# Mutating a nanobody against the Kremen protein 2 Kringle domain

Target, the Kringle domain of mouse Kremen protein 2: ECFQVNGADYRGHQNYTGPRGAGRPCLFWDQTQQHSYSSASDPQGRWGLGAHNFCRNPDGDVQPWCYVAETEEGIYWRYCDIPTC

Starting binder, a nanobody (VHH): QVQLQESGGGLVQAGGSLRLSCTTSGRTSNIGTSSWFRQAPGEEREFVGAINWSGSRTDYADSVKGRFTISRDNAKNTFYLQMNSLKTEDTAVYYCAAHRPGSNYYRDDPDYWGQGTQVTVSS

The predicted pose of the binder on its target:
């Protein structure tokens, strides 16, 4: 499981953020409608958003990411620690 | 190496607006999420807001939500802080900052700092 360039084409199954085994679980894309990116904003699957919580890059960022449950830190998205090829 | 330089600080009346710019230079491929912090006298530096590399995701401290807007223009290697409805408690030195690509701690511990620009809001 690695990504090329910025991972816009990444379709792997990593569903947690941060370092392997120590990150936070991703929220499911069909349950993130309060945010700009959800499965509803990708009805044709162009960005790989669907009824899953896998890391994706729907917005041209530098690598795949996902939404996370907010904590006292206030952070609501996190990058996924997926190696580049 | 990355260098950040703020501009646009100054004196403004309460209720007024001000736009800060942060120009980045050097190895800009080392820049991901970009952010603004501020520090009032006798206080710790605090997070103001952040914008991801593409400009599509932003986050703000509760104290500035609805009044401040961060944007970026990657063709100009610049990101901005538009400050509206300014209050005297917004008086601080404002710092632009940036994180390496993939950093998940955009509310603290940036990898690069600017030198700061003073914003003073008078009543």
């Amino acid at each position: 499981e690695c990504f090329q360039v910025n991972g816009a084409d990444y379709r792997g199954h990593q569903n947690y953020t941060g370092p392997r085994g120590a990150g936070r679980p991703c929220l499911f894309w069909d349950q993130t409608q309060q945010h700009s990116y959800s499965s509803a904003s990708d009805p044709q699957g162009r960005w790989g958003l669907g009824a899953h919580n896998f890391c994706r890059n729907p917005d041209g960022d530098v690598q795949p990411w996902c939404y996370v449950a907010e904590t006292e830190e206030g952070i609501y998205w996190r990058y996924c620690d997926i190696p580049t090829c | 190496q990355v260098q950040l330089q703020e501009s646009g600080g100054g004196l403004v009346q309460a209720g007024g607006s001000l736009r800060l710019s942060c120009t980045t230079s050097g190895r800009t491929s080392n820049i991901g999420t970009s952010s603004w912090f501020r520090q009032a006298p006798g206080e710790e530096r605090e997070f103001v807001g952040a914008i991801n590399w593409s400009g599509s995701r932003t986050d703000y401290a509760d104290s500035v939500k609805g009044r401040f807007t961060i944007s970026r223009d990657n063709a100009k290697n610049t990101f901005y802080l538009q400050m509206n409805s300014l209050k005297t408690e917004d008086t601080a030195v404002y710092y632009c900052a940036a994180h390496r690509p993939g950093s998940n701690y955009y509310r603290d511990d940036p990898d690069y700092w600017g030198q700061g620009t003073q914003v003073t809001v008078s009543s």

The target site has an acidic loop carrying Asp59 and Asp61, beside an aromatic patch of Trp65, Tyr67, Tyr76 and Trp77. The starting binder meets it with its CDR2 and CDR3 loops. Numbering is sequential along each chain, with no antibody scheme applied.

Every structure and binding outcome here is computed rather than measured. Each step mutates the running best, initially the starting binder, and is compared with it.

## Step 1: p.Arg57Phe and p.Pro101Trp

Binder Arg57 forms salt bridges with target Asp59 and Asp61 and rests against Trp65 and Trp77, while binder Pro101 touches target Val62. What if both become aromatic?

Prediction: The pair is very harmful, and the starting binder stays. No reliable binding pose emerges, so contacts cannot show which mutation is responsible.

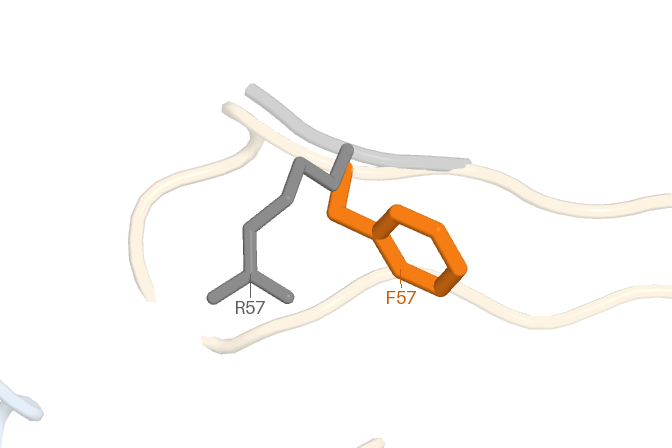
Close-up of p.Arg57Phe, with the old binder overlaid on the new pose; old side chains are gray, new ones orange and target residues, wherever drawn, blue. Throughout, dashed lines are the polar contacts of just the one model drawn; the text counts only contacts that most of the models share.

## Step 2: p.Pro101Ser and p.Tyr106Gly

In the binder's CDR3, Pro101 touches target Val62, and Tyr106 lies against target Ile75 and Trp77. How do smaller residues fare?

Prediction: This is a slightly better predicted binder and becomes the running best. Ser101 hydrogen-bonds to target Gln63 and meets Tyr79, while Gly106 only grazes target Gly23 and Arg24. The pose shifts: binder Thr33 gains a hydrogen bond to target Trp77, while binder Ser54 and Asn104 lose theirs to the target backbone. Removing the ring may let the binder settle differently around Trp77, though neither mutation is tested alone.

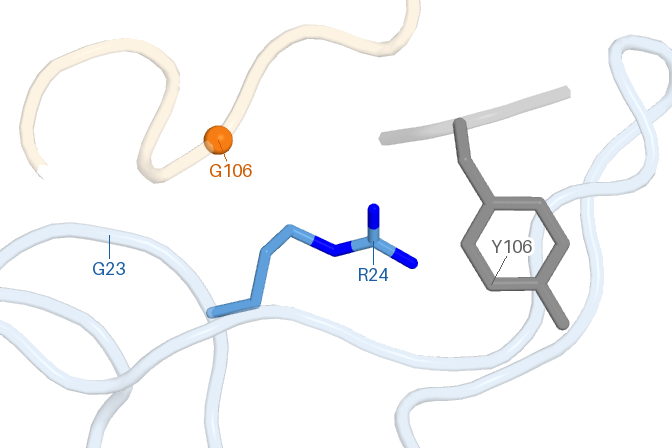
The p.Tyr106Gly site with target Gly23 and Arg24, the old binder overlaid on the new pose.

## Step 3: p.Ser54His, p.Arg57His and p.Thr58Tyr

Binder Arg57 spans the target's acidic loop and aromatic patch, which binder Ser54 and Thr58, respectively, only brush. What do rings at all three positions do?

Prediction: Predicted affinity decreases sharply, and none is kept. The pose is uncertain. Histidine, shorter than arginine and mostly neutral, may replace it poorly, but the other rings could also crowd CDR2.

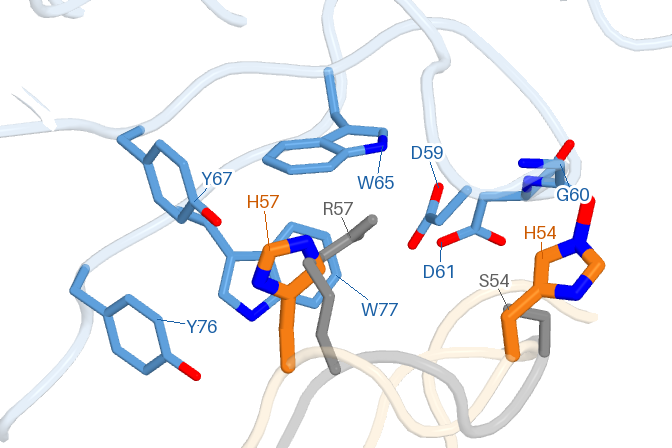
Mutations p.Arg57His and p.Ser54His with target Asp59, Asp61, Trp65, Tyr67, Tyr76 and Trp77.

## Step 4: p.Asn52Asp, p.Arg57Ser and p.Ser101Gly

Binder Asn52 hydrogen-bonds to target Asp61, Arg57 pairs with target Asp59 and Asp61, and Ser101 bonds to target Gln63. What follows from adding an acid and trimming two side chains?

Prediction: The result is a far poorer predicted binder, with no dependable pose, and is dropped. Repulsion between Asp52 and the target's acidic loop is one of several possible causes.

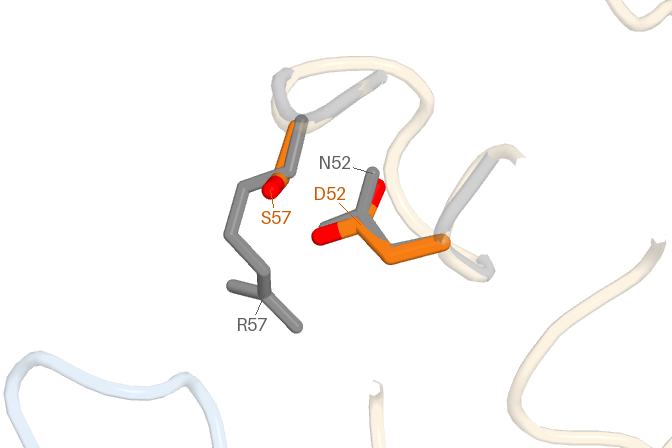
Mutations p.Arg57Ser and p.Asn52Asp, with the old binder superimposed on the new pose.

## Step 5: p.Thr33Tyr

Binder Thr33, in CDR1, touches target Trp77 and hydrogen-bonds to it. How does a larger hydroxyl-bearing residue compare?

Prediction: This mutation alone is predicted to be very harmful, so Thr33 stays. There are no trustworthy new contacts to inspect, but tyrosine may be too long for the space beside the tryptophan.

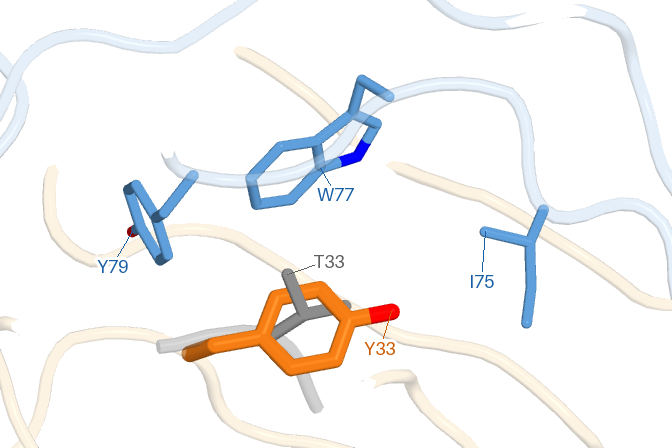
The p.Thr33Tyr site with target Ile75, Trp77 and Tyr79.

## Step 6: p.Ala50Ser, p.Arg57Leu and p.Ser101Phe

Binder Ala50 sits against target Ile75 and Trp77, while binder Arg57 and Ser101 make polar contacts with the target's acidic loop and Gln63. What if the first turns polar and the others hydrophobic?

Prediction: Predicted affinity decreases greatly, and the running best stands. The binder cannot be placed reliably, leaving the three effects unresolved.

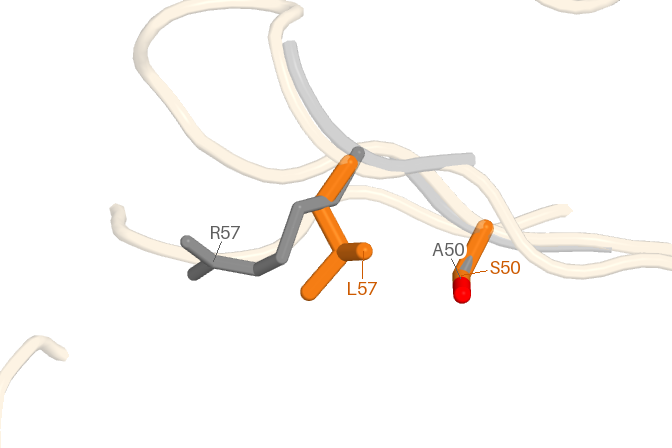
Mutations p.Arg57Leu and p.Ala50Ser, with the old binder overlaid on the new pose.

## Step 7: p.Arg57Ser

Binder Arg57 offers its charge to target Asp59 and Asp61 and its long side chain to target Trp65 and Trp77. What does serine do here on its own?

Prediction: It gives a far poorer predicted binder, without a credible pose, and is discarded. Position 57 appears important, but serine removes charge and bulk together, so either loss could be the cause.

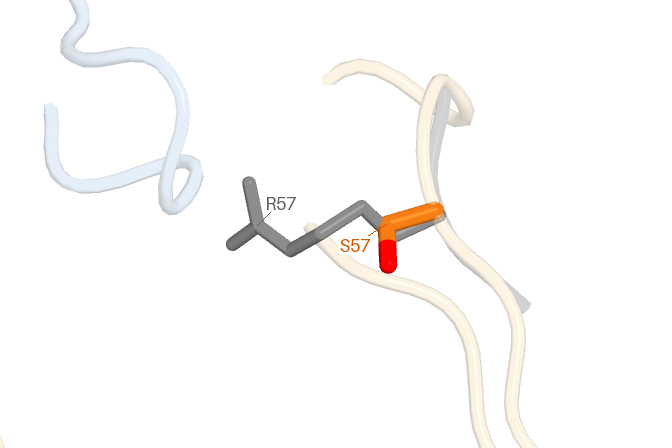
The p.Arg57Ser site, with the old binder superimposed on the new pose.

## Step 8: p.Ala50Trp and p.Arg57Met

Binder Ala50 and Arg57 both touch target Trp77, with Ala50 also meeting target Ile75. How do two large hydrophobic replacements fare?

Prediction: Together they are predicted to be very harmful and are set aside. No convincing pose forms. Tryptophan may overfill the space alanine occupies, but methionine's own effect cannot be read from this pair.

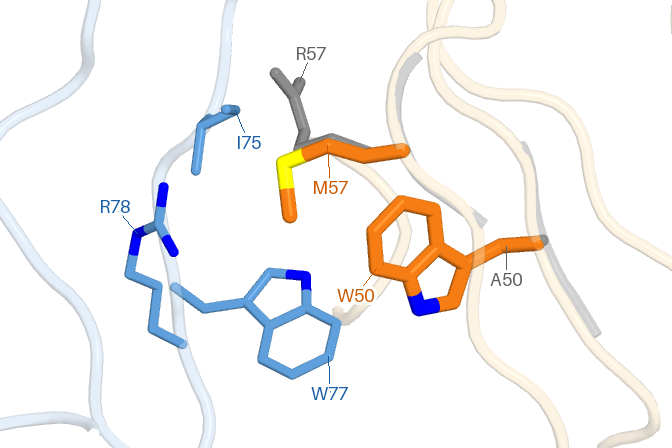
Mutations p.Arg57Met and p.Ala50Trp with target Ile75, Trp77 and Arg78, the old binder overlaid on the new pose.

## Step 9: p.Thr58Ile

Binder Thr58, in CDR2, makes only glancing contact with target Trp77. What if it keeps its branching but loses its hydroxyl?

Prediction: Predicted affinity decreases, so Thr58 remains. The backbone of Ile58 hydrogen-bonds to target Tyr76, but the pose shifts. Binder Thr33 loses its bond to target Trp77, and binder Phe47 leaves target Glu73 and Gly74. These losses may outweigh the new CDR2 contacts.

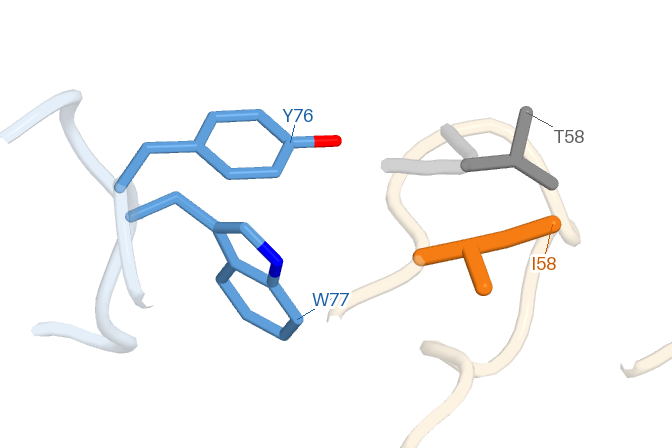
The p.Thr58Ile site with target Tyr76 and Trp77.

## Step 10: p.Arg57Val, p.Asp59Val and p.Tyr105Gly

Binder Arg57 holds the salt bridges to the acidic loop, and the binder's own Asp59 lies against target Tyr76 and Trp77. Binder Tyr105 contacts target Thr17, Gly18, Pro19 and Asp81. What happens without both charges and the ring?

Prediction: Predicted affinity increases, and all three mutations enter the running best. Val57 meets target Tyr37, Tyr76 and Trp77, Val59 lies along target Gly74 to Trp77, and Gly105 makes little contact. Binder Asn52 and Ser54 gain hydrogen bonds to target Asp59.

The salt bridges are therefore dispensable in this setting. Valines plausibly suit the aromatic patch because they cover it without burying a charge, while neutral polar groups serve the acidic loop. No single mutation can take the credit.

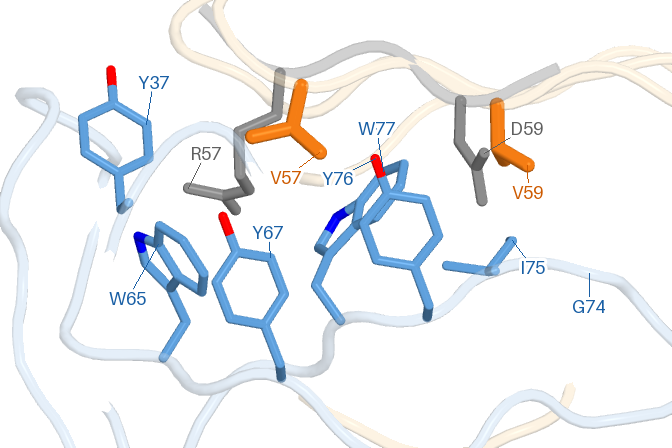
Mutations p.Arg57Val and p.Asp59Val with target Tyr37, Trp65, Tyr67 and Gly74 to Trp77.

## Step 11: p.Val57Met

Binder Val57 touches target Tyr37, Tyr76 and Trp77. How does a longer, unbranched hydrophobic side chain compare?

Prediction: The mutation is predicted to be helpful and is carried forward. Met57 keeps target Tyr76 and Trp77 and trades Tyr37 for Trp65 and Tyr67. Binder Arg107 also gains a hydrogen bond to the backbone of target Glu73, although binder Asp108 loses a salt bridge to target Arg78. Methionine's flexibility and polarizable sulfur probably let it fit more fully among the rings.

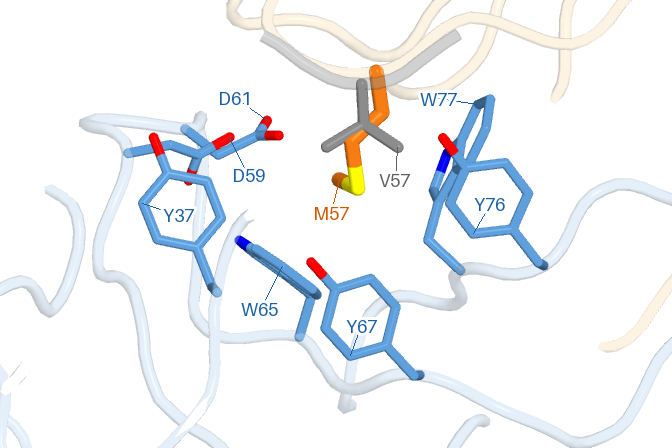
The p.Val57Met site with target Tyr37, Asp59, Asp61, Trp65, Tyr67, Tyr76 and Trp77.

## Step 12: p.Ser54Lys

Binder Ser54 hydrogen-bonds to target Asp59 and touches Asp61. What does a positive charge do beside these acids?

Prediction: Predicted affinity decreases steeply, and Ser54 is retained. Lys54 touches both acids and bonds to target Asp61 through its backbone, but forms no salt bridge. The serine's hydrogen bond is gone, and binder Thr33 and Ala50 lose their packing against target Trp77. Accommodating lysine may disturb the neighboring fit without any gain from its charge.

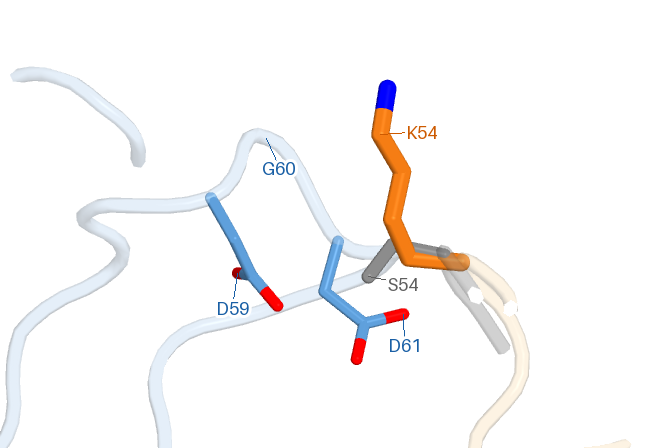
The p.Ser54Lys site with target Asp59, Gly60 and Asp61.

## Step 13: p.Thr33Tyr, p.Met57Ser and p.Asn104Asp

Binder Thr33 bonds to target Trp77, and Met57 covers the aromatic patch. Binder Asn104 touches target Pro19 and bonds to the backbone of Ala22. What comes of mutating all three CDRs at once?

Prediction: This is a far poorer predicted binder, with no reliable pose, and is not kept. Tyr33 and Ser57 are each harmful alone in earlier steps and may be so again; the effect of Asp104 is unknown.

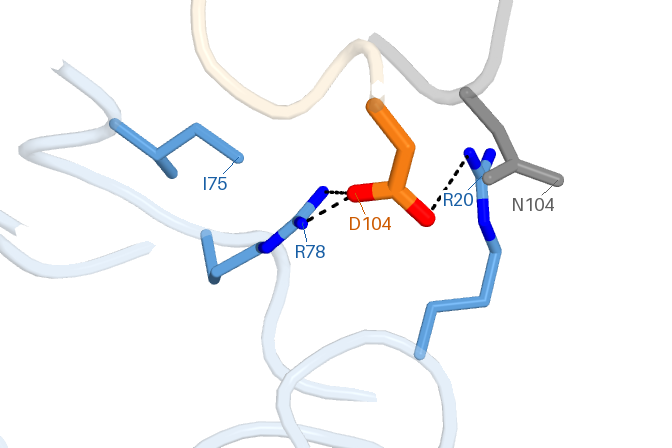
The p.Asn104Asp site with target Arg20, Ile75 and Arg78, the old binder overlaid on the new pose.

## Step 14: p.Ile51Leu and p.His99Val

Binder Ile51 and His99 only skim target Trp77 and Ile75, respectively. What is the effect of replacing such lightly engaged residues?

Prediction: The pair is predicted to be harmful, and the running best is unchanged. Leu51 still skims target Trp77, and Val99 has no consistent contact. Despite new hydrogen bonds from CDR3, binder Thr33 and Ala50 lose packing against target Trp77. One or both original residues may support the shape of the binding surface.

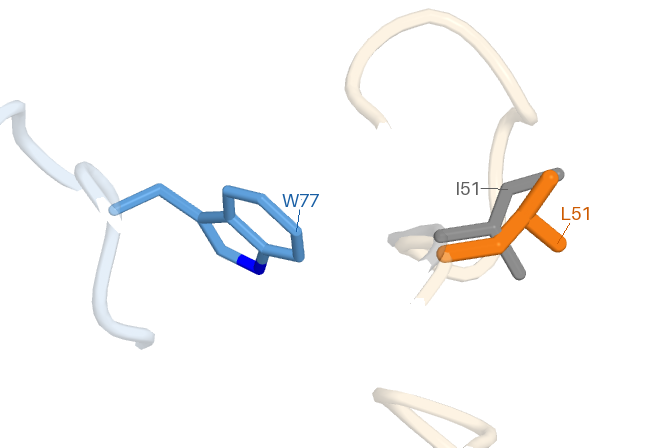
The p.Ile51Leu site with target Trp77.

## Step 15: p.Thr33Leu, p.Asn52Val and p.Trp53His

Binder Thr33 hydrogen-bonds to target Trp77, and Asn52 to target Asp59 and Asp61. Binder Trp53 rests on target Asp61 and Val62. What if the first two turn nonpolar and the ring shrinks?

Prediction: Predicted affinity decreases greatly, and the set is dropped. With the pose uncertain, the cause is too, although neither leucine nor valine can supply side-chain hydrogen bonds.

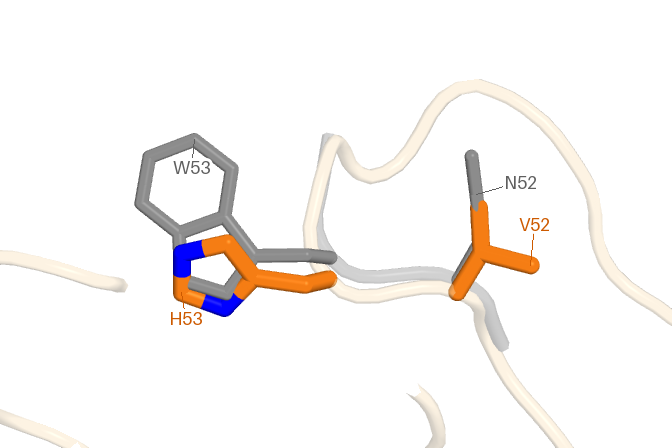
Mutations p.Asn52Val and p.Trp53His, with the old binder superimposed on the new pose.

## Step 16: p.Asn52Tyr, p.Ser56Tyr and p.Ser101Thr

Binder Asn52 and Ser56 hydrogen-bond to the target's acidic loop, and binder Ser101 to target Gln63. How do bulkier hydrogen-bond donors fare?

Prediction: The combination is predicted to be very harmful and is left behind. It yields no dependable pose. Two tyrosines may crowd the CDR2 turn, though Thr101 could also contribute.

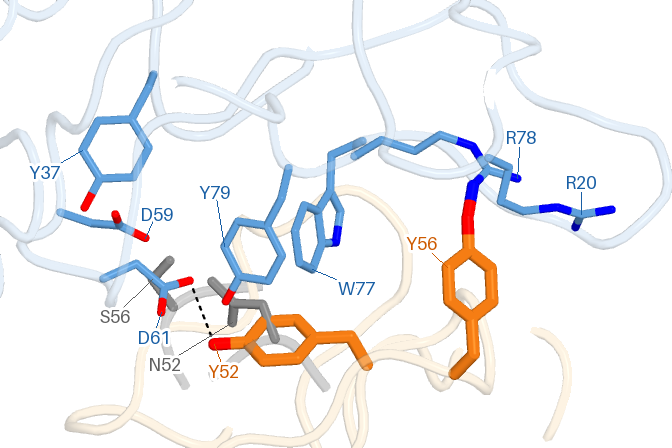
Mutations p.Asn52Tyr and p.Ser56Tyr with target Arg20, Tyr37, Asp59, Asp61 and Trp77 to Tyr79.

## Step 17: p.Met57Ser

Binder Met57 lies against target Trp65, Tyr67, Tyr76 and Trp77. What does a small polar residue do in its place?

Prediction: It makes a far poorer predicted binder that cannot be placed with confidence, so Met57 stays. Arginine, valine and methionine can each support a pose in which they touch the aromatic patch, suggesting that serine lacks the nonpolar surface needed here.

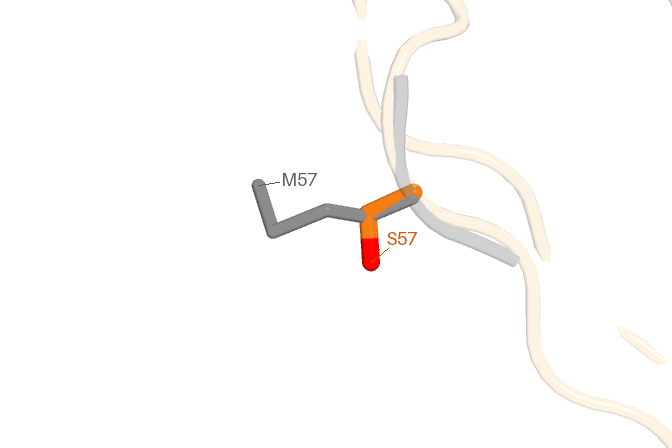
The p.Met57Ser site, with the old binder overlaid on the new pose.

## Step 18: p.Ala50Glu and p.Trp53Met

Binder Ala50 contacts target Ile75 and Trp77. Binder Trp53 rests on target Asp61 and Val62, and its backbone bonds to target Tyr79. What do an acid and a flexible chain do here?

Prediction: Predicted affinity decreases sharply, and neither is adopted. No trustworthy pose results. Burying glutamate against hydrophobic residues is probably costly, and losing the tryptophan ring may add to that.

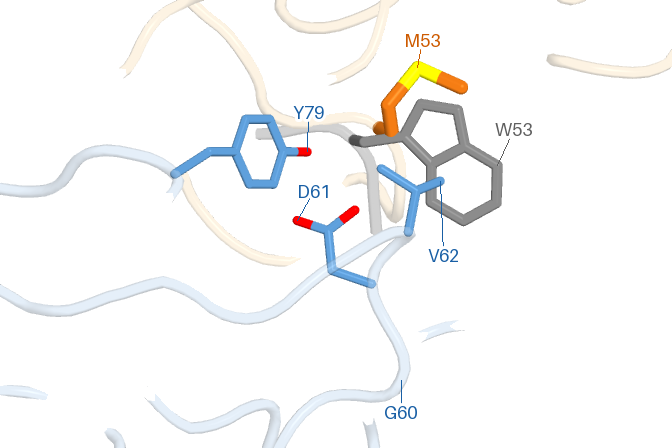
The p.Trp53Met site with target Gly60, Asp61, Val62 and Tyr79.

## The resulting design

The overall best is the design from step 11: QVQLQESGGGLVQAGGSLRLSCTTSGRTSNIGTSSWFRQAPGEEREFVGAINWSGSMTVYADSVKGRFTISRDNAKNTFYLQMNSLKTEDTAVYYCAAHRSGSNGGRDDPDYWGQGTQVTVSS

Relative to the start, it carries p.Arg57Met, p.Asp59Val, p.Pro101Ser, p.Tyr105Gly and p.Tyr106Gly. It is a far better predicted binder, with a confidently modelled interface.

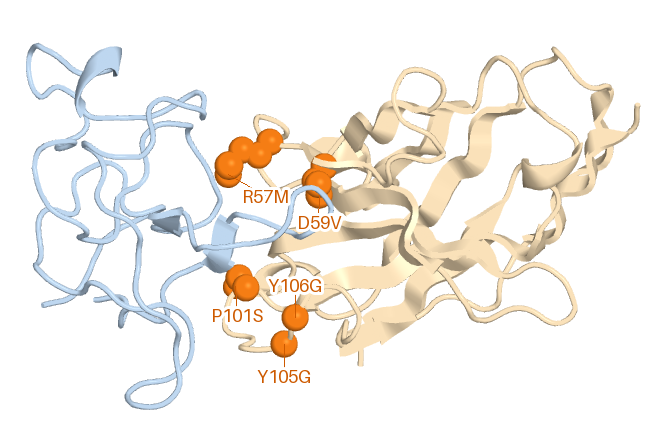
The whole final complex, with the target pale blue, the binder pale orange and side chains that differ from the start as orange spheres.

## What this target wants from a binder

The predictions favor hydrophobic cover for the target's aromatic patch, centered on Trp77. The clearest evidence is at binder position 57, where methionine outperforms valine and serine is strongly disfavored. Binder Val59 extends that cover, while the small Thr33 and Ala50 fit close against the same tryptophan.

At the target's acidic loop, the favored design uses compact, neutral hydrogen-bond donors: binder Asn52, Ser54 and Ser56, with Trp53 alongside. In CDR3, Ser101, Asn104 and Arg107 add hydrogen bonds to target Gln63, Ala22 and Glu73, respectively. Binder Val59, Ser101, Gly105 and Gly106 arrive only in combinations, so their individual worth is uncertain.

The predictions argue against serine at binder position 57, tyrosine at 33, lysine at 54 and, less strongly, isoleucine at 58. Combined mutations also suggest avoiding bulk or negative charge at 50 and 52. Overall, they favor preserving the close fit around target Trp77 while meeting the nearby acids with small polar side chains.